# Side-chain requirements for a minibinder against a Flavobterium glycoside hydrolase

The binding site on this Flavobterium glycoside hydrolase mixes charged side chains, exposed loop backbone and nonpolar patches. A binder has to cover the nonpolar surface while replacing the hydrogen bonds that nearby polar groups would otherwise make with water.

Target sequence: MNHIAEFQKKNGLKDDGIVGKDTIKKMRYVFDIPDDAQMAHFLANIHHETGGFKVDTEKLNYSAAGLVATWPGRYKDKRSGKPNALAVTLASRPEKIANNVYADRMGNGNEASGDGWKYRGRGSLQLTGKNNYKLFSDFMNDPEIVTNPDRVATRYFWESALFYFTRNKLWSKMKGATPADVKVIRKAVNGGYIGLKDVQEKFTYYYNIII

Starting 65-residue minibinder: MEVTLEELRGRPINVDVDEDDDSRYRLVDAFGNRYYFARVNDDGSEDDEPSFYVRDREELEELLR

Here is the predicted structure of the unmutated complex.
């Protein structure tokens, strides 16, 4: 899904998927982001994290080898180094994979609950786990976020980023528009500097449209 | 997205985690379409908290050169 075009359509703009002055002006109003640098940081980091505002939902379609590579403690046969019987059973079954690997984590119930699949990663910053969906539900004052979690990937794609930045106190760290300012935010989001060059390019692009 | 076991075995990874960082990193968790790497200490143990994540296959492939 192109979330720029969806935003434009919902807000009476030309739904061409192009982030121009009119679209950014509408976003600033709808999301209450009056600061120029903050708006550019918002767009640049989300652009990077979503592959251009497209990726919105975790897929979890792993081969048996992919399961071993990703979670060797759970899926690797210690003797052979190959996928264990569980990995072979779960391979290419994303719902079953999610319910197994995310069981009893992040406030999820056990495997049988189905919570791992139900509360898989969604939204612009990949909201994951039942506890985090509950917190977002409180943030939006919308209990259907918990009962109908696909809302995070659809209706609330952008608001999930607002939640992320607010909860992690990122707005106050967005002090300006220099490359060093972008670097500070990248470290806060990523933990390191993975993708920093791309985010700096996107920041410059969006900031120049804004000012 | 699929990767081989050798690609994820905690080889030293050239990354932009920190300007002065010569540490080795190992994949320690994955959720929300993100692959989390933690620093591997000299004794072979891992830090309690991830140091960074990569978001997709392209970024992961760049780490596994």
């Amino acid at each position: 899904m192109n979330h720029i075009a969806e935003f434009q359509k919902k807000n009476g703009l030309k739904d061409d998927g192009i982030v121009g002055k009119d679209t950014i002006k509408k976003m600033r109003y709808v999301f209450d982001i009056p600061d120029d640098a903050q708006m550019a940081h918002f767009l640049a980091n989300i652009h990077h994290e979503t592959g251009g505002f497209k990726v919105d939902t975790e897929k979890l379609n792993y081969s048996a080898a992919g399961l071993v590579a990703t979670w060797p403690g759970r899926y690797k046969d210690k003797r052979s180094g190959k996928p264990n019987a569980l990995a072979v059973t779960l391979a290419s079954r994303p719902e079953k994979i999610a319910n197994n690997v995310y069981a009893d984590r992040m406030g999820n119930g056990n495997e049988a609950s189905g919570d791992g699949w139900k509360y898989r990663g969604r939204g612009s910053l990949q909201l994951t786990g039942k506890n985090n969906y509950k917190l977002f539900s409180d943030f939006m004052n919308d209990p259907e976020i918990v009962t109908n979690p696909d809302r995070v990937a659809t209706r609330y794609f952008w608001e999930s980023a607002l939640f992320y930045f607010t909860r992690n106190k990122l707005w106050s760290k967005m002090k300006g528009a220099t490359p060093a300012d972008v670097k500070v935010i990248r470290k806060a989001v990523n933990g390191g500097y993975i993708g920093l060059k791309d985010v700096q390019e996107k920041f410059t692009y969006y900031y120049n449209i804004i000012i | 997205m699929e990767v081989t076991l050798e690609e994820l075995r905690g080889r030293p990874i050239n990354v932009d985690v920190d300007e002065d960082d010569d540490s080795r990193y190992r994949l320690v968790d994955a959720f929300g379409n993100r692959y989390y790497f933690a620093r591997v200490n000299d004794d072979g143990s891992e830090d309690d908290e991830p140091s960074f994540y990569v978001r997709d296959r392209e970024e992961l492939e760049e780490l596994l050169r």

All structures and binding outcomes were computed, and none was measured. In each round, substitutions were made in the parent sequence, meaning the best design up to that point. Substituted residues always belong to the binder.

## The binder's strands and their flanking contacts

Round 1 combined Leu5→Gln and Phe52→Trp. Leu5, in helix 1, had rested against target Val68 and Ala69, and Phe52, in strand 3, against target Asn190, Gly191 and Ile194. The predicted consequence was greatly weakened binding. No reliable bound arrangement emerged, so neither the added polarity at position 5 nor the added bulk at 52 could be singled out.

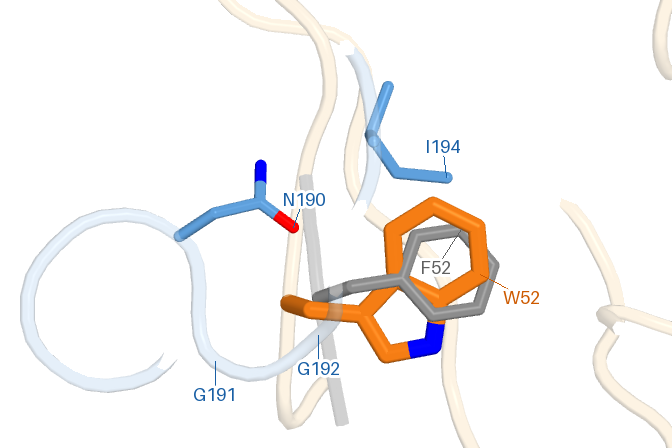
Phe52→Trp is overlaid on the parent pose near target Asn190, Gly191 and Ile194, with the old side chain gray, the new one orange and target residues blue. Throughout, dashed lines are the polar contacts of just the one model drawn; the description keeps to bonds found in a majority of the models.

Round 2 paired Asp16→Glu with Phe31→Ala. Loop residue Asp16 had grazed target Tyr193, while Phe31, in strand 1, had covered target Tyr102, Met106 and Thr128. The computed binding outlook was likely neutral, and the parent sequence was kept. Ala31 reached only Tyr102. The binder backbone gained a hydrogen bond from Gly32 to target Tyr102 and lost one from Asn33 to target Glu58. An aromatic ring at position 31 therefore appeared dispensable.

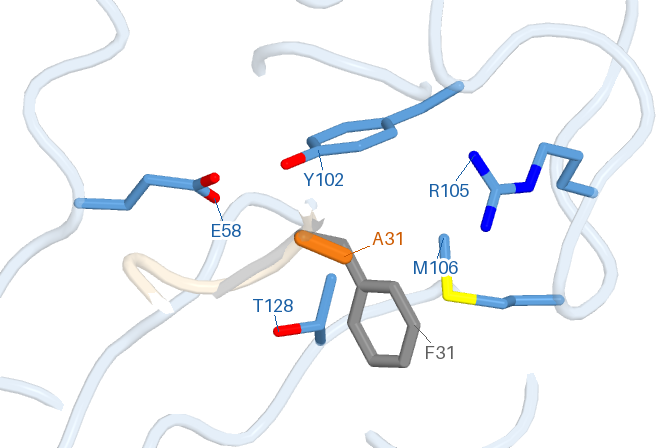
Phe31→Ala is shown with target Tyr102, Met106 and Thr128.

Round 3 introduced Glu19→Asp and Arg34→Leu. Loop residue Glu19 had formed a salt bridge with target Lys183. Arg34, in strand 2, had formed another with target Glu49 and hydrogen-bonded to the backbone of target Leu125. This variant was predicted to be a much weaker binder than the parent sequence. Asp19 kept its salt bridge, but Leu34 merely brushed Glu49. Losing arginine's charge and hydrogen-bond donors was the likelier cause.

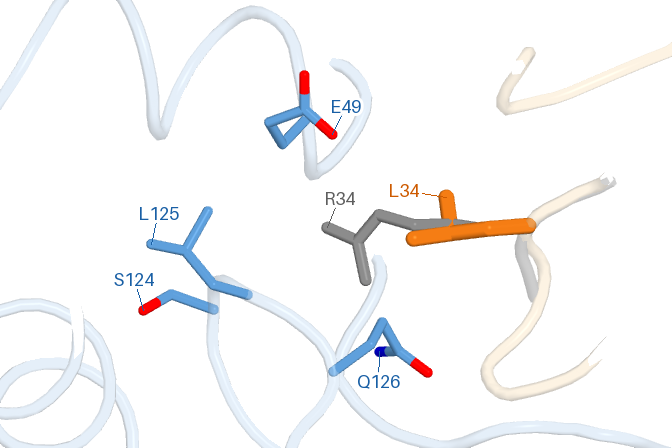
Arg34→Leu is shown with target Glu49, Leu125 and Gln126.

Round 4 made two loop substitutions, Asp16→Lys and Gly32→Thr. Asp16 had lightly touched target Tyr193, and the Gly32 backbone had bonded to target Glu58. Checked in silico, the pair looked like a large downgrade. Lys16 found no stable partner. Thr32 kept the bond and added contacts with target Tyr102, Gln126 and Thr128, but binder Asn33, Arg34 and Tyr35 lost hydrogen bonds to target Glu58, Leu125 and Tyr62, respectively. Accommodating a side chain here may have displaced its neighbours.

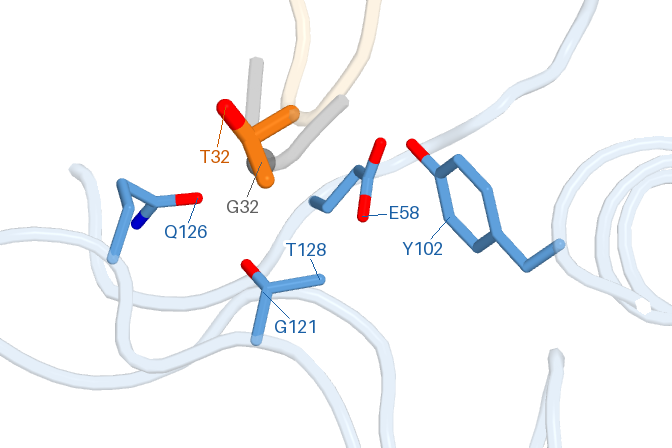
Gly32→Thr is shown with target Glu58, Tyr102, Gln126 and Thr128.

Round 5 combined Tyr53→Ile and Leu63→Phe. Tyr53, in strand 3, had lain against target Glu49 and Asn190, hydrogen-bonding to the former and, through its backbone, to the latter. Leu63, in helix 2, had skimmed target Ile194. The modelled consequence was severely weakened binding, and the variant could not be placed with confidence. Isoleucine lacks tyrosine's reach and hydroxyl group, a plausible cause, although Phe63 may have contributed.

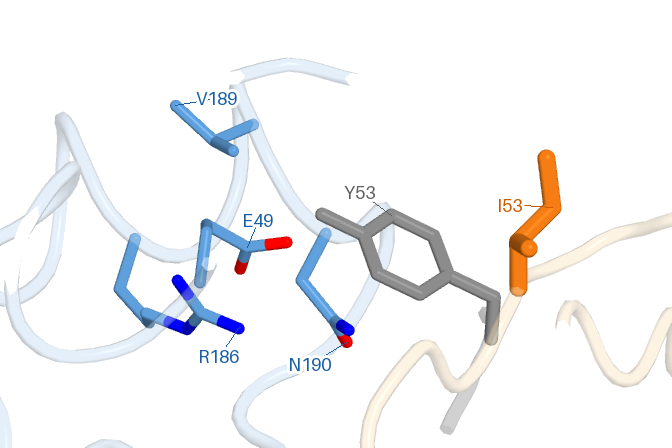
Tyr53→Ile is overlaid on the parent pose near target Glu49, Val189 and Asn190.

## The target surface around Trp71 and Tyr102

Round 6 paired Ala30→Val with Leu63→Met. Ala30, in strand 1, had touched target Trp71 and made a backbone hydrogen bond to it, while Leu63 had scarcely reached target Ile194. The predicted binding outlook was likely positive, and both substitutions were carried forward. Val30 kept its contacts and extended to target Thr70, and Met63 settled against Ile194. Binder Arg9, Gly32 and Asn33 gained hydrogen bonds, while Tyr35 lost its own. Fuller nonpolar packing at either site could explain the gain.

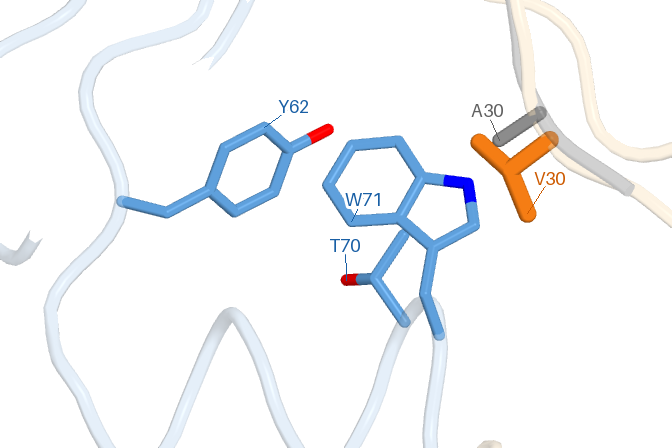
Ala30→Val is shown with target Tyr62, Thr70 and Trp71.

Round 7 introduced Val17→Ala, Glu19→Met and Phe31→Glu. Loop residue Val17 had grazed target Lys187, Gly192 and Tyr193, Glu19 had paired with target Lys183, and Phe31 had covered target Tyr102, Met106 and Thr128. The variant was expected to be a far weaker binder than the parent sequence, and gave no dependable complex. A carboxylate on that largely nonpolar patch was probably costly, though its effect was not isolated.

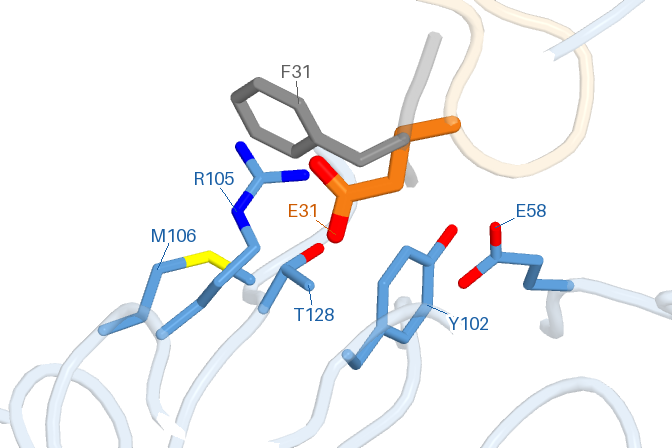
Phe31→Glu is overlaid on the parent pose near target Tyr102, Met106 and Thr128.

Round 8 combined Phe31→Asn and Glu59→Arg. Phe31 had occupied the same patch, and Glu59, in helix 2, had hydrogen-bonded to target His48 and leaned on target Ile194. In silico, this looked like a steep downgrade, with no trustworthy bound structure. Either the polar amide at position 31 or the charge reversal at 59 could have been responsible.

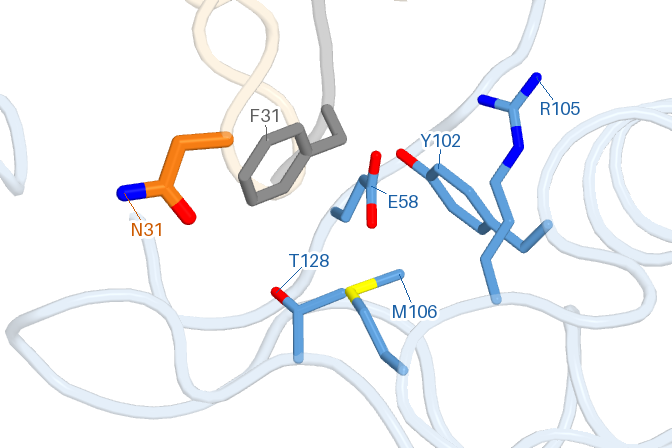
Phe31→Asn is shown with target Tyr102, Met106 and Thr128.

Round 9 paired Gly32→Ala with Glu59→Asn. The Gly32 backbone had bonded to target Glu58 and Tyr102, and Glu59 had engaged target His48 and Ile194. The computed consequence was sharply weakened binding. Ala32 retained its bonds, but the shorter Asn59 made no lasting contact, and binder Asn33 lost hold of target Glu58 and Gln126. As with threonine, a side chain at 32 may have disturbed the loop, although the loss at 59 was also a credible cause.

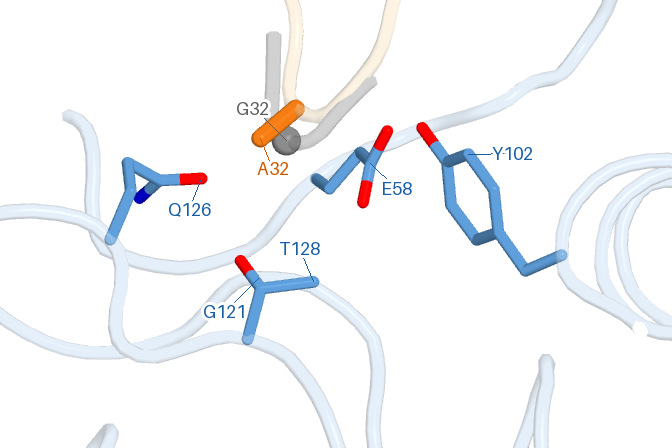
Gly32→Ala is shown with target Glu58, Tyr102 and Gln126.

Round 10 introduced Arg9→Trp and Arg11→Thr. Arg9, in helix 1, had bonded to the backbone of target Thr70 and touched target Pro72, whereas loop residue Arg11 had no regular partner. The modelled binding outlook was likely positive, and both substitutions entered the parent sequence. Trp9 preserved the bond and lay against Thr70 and Pro72, while Thr11 stayed unengaged. Binder Glu6 gained contacts with target Ala69 and Pro72. The indole probably suited this edge by offering both a hydrogen-bond donor and a broad face for proline.

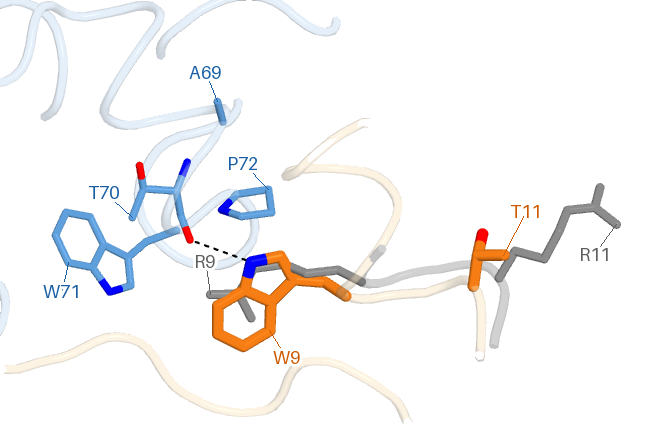
Arg9→Trp and Arg11→Thr are shown with target Ala69, Thr70, Trp71 and Pro72.

Round 11 combined Val3→Pro, Glu19→Asp and Phe31→Ile. In this parent, loop residues Val3 and Glu19 had no persistent target contact, and Phe31 still covered target Tyr102, Met106 and Thr128. The variant was predicted to be a stronger binder and became the parent sequence. Ile31 held the patch and added target Arg105, while binder Asn33 traded its hydrogen bond with target Glu58 for one to target Lys59. A branched aliphatic side chain may have fitted better, though indirect effects from Pro3 and Asp19, both unengaged, were not excluded.

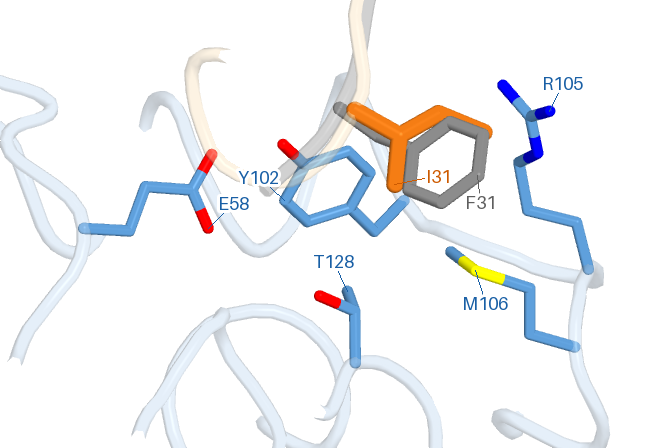
Phe31→Ile is shown with target Tyr102, Arg105, Met106 and Thr128.

## The binder loop facing target Lys187 to Ile194

Round 12 paired Asp18→Thr with Ser51→Ala. Loop residue Asp18 had formed a salt bridge with target Lys187, and Ser51, in strand 3, had skimmed target Asn190 to Gly192. Checked computationally, the pair looked like a wash and was not retained. Thr18 gave up the salt bridge, but binder Asp19 took it over, and binder Val17 gained a backbone hydrogen bond to target Tyr193. These exchanges may have offset the loss.

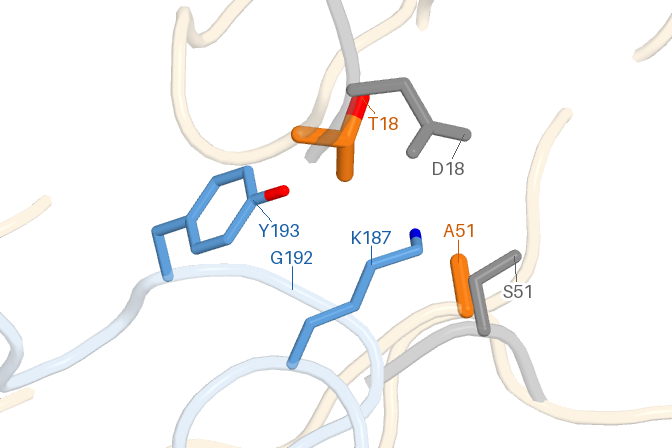
Asp18→Thr and Ser51→Ala are shown with target Lys187, Gly192 and Tyr193.

Round 13 introduced Val17→Ala, Val54→Ala and Leu60→Met. Val17 had brushed target Lys187 and Gly191 to Tyr193. Val54, in strand 3, had rested on target Ile194, and Leu60, in helix 2, had no stable target partner. The predicted consequence was weakened binding. Ala17 made a backbone hydrogen bond to Tyr193, but Ala54 hardly reached Ile194, and binder Asn33 lost contact with target Glu58 and Lys59. Trimming the valines plausibly cost useful packing.

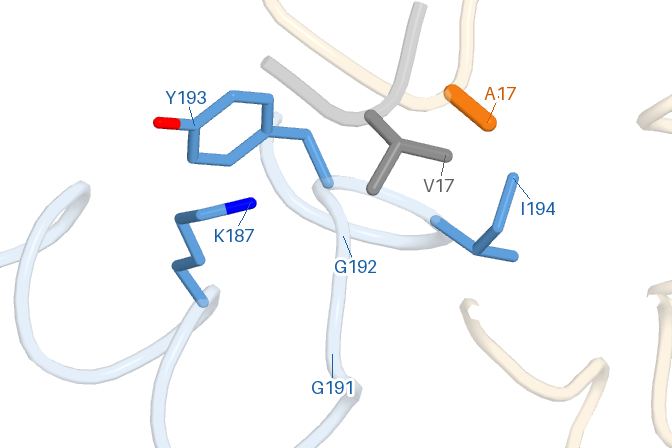
Val17→Ala is shown with target Lys187, Tyr193 and Ile194.

Round 14 combined Val17→Ala with Asp56→Asn. Val17 had made the same glancing contacts, and loop residue Asp56 had none that persisted. The computed binding outlook was likely negative. Ala17 again bonded to the backbone of target Tyr193, and Asn56 remained unengaged. The contacts did not explain the decline.

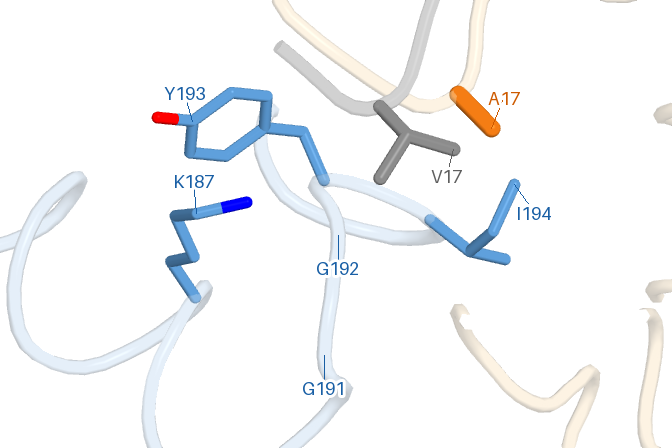
Val17→Ala is shown with target Gly191, Gly192 and Tyr193.

Round 15 paired Val17→Ala with Tyr35→Leu. Val17 had lightly touched the target around Tyr193, while Tyr35, in strand 2, no longer had a consistent target contact. This variant was modelled as a weaker binder than the parent sequence. The Ala17 backbone bond recurred, Leu35 found no partner, and binder Asn33 lost contact with target Lys59 and Tyr62. Every variant carrying Ala17 had fared worse, suggesting that valine supported this loop, although the substitution was never tested alone.

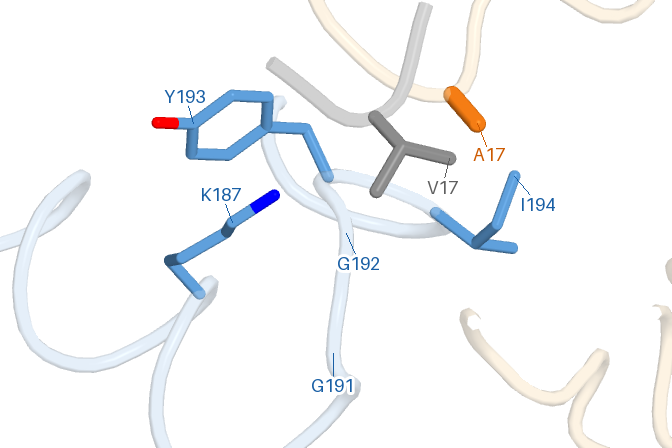
Val17→Ala is shown with target Lys187 and Gly191 to Ile194.

## The whole interface

The best design came from round 11 and was predicted to bind far better than the start, with a confidently modelled interface. It carried Val3→Pro, Arg9→Trp, Arg11→Thr, Glu19→Asp, Ala30→Val, Phe31→Ile and Leu63→Met.

Final sequence: MEPTLEELWGTPINVDVDDDDDSRYRLVDVIGNRYYFARVNDDGSEDDEPSFYVRDREELEEMLR

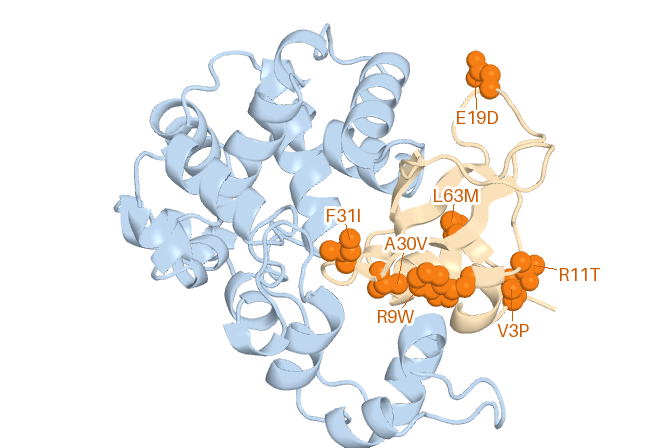
The final complex is shown with the target pale blue, the binder pale orange and the side chains that differ from the start as orange spheres.

The predictions favored keeping a set of polar anchors: binder Arg34 and Tyr53 on target Glu49, and binder Glu59 on target His48. Binder Arg55 and Asp29, never varied, engaged target His48 and Arg105, respectively. An acidic residue at binder position 18 or 19 could pair with target Lys187.

Around these anchors, the predictions favored well-fitted nonpolar side chains. Binder Trp9 and Val30 covered target Thr70 to Pro72, binder Ile31 met target Tyr102 and Met106, and binder Phe52, Val54 and Met63 gathered around target Ile194. Because substitutions always came in groups, these individual preferences remained inferences.

On the same evidence, the predictions favored retaining binder Leu5, Val17 and Gly32. They weighed against polar or charged residues at binder position 31, a larger ring at 52, a smaller side chain at 54, and removal of the hydrogen-bonding or charged groups at 34, 53 and 59.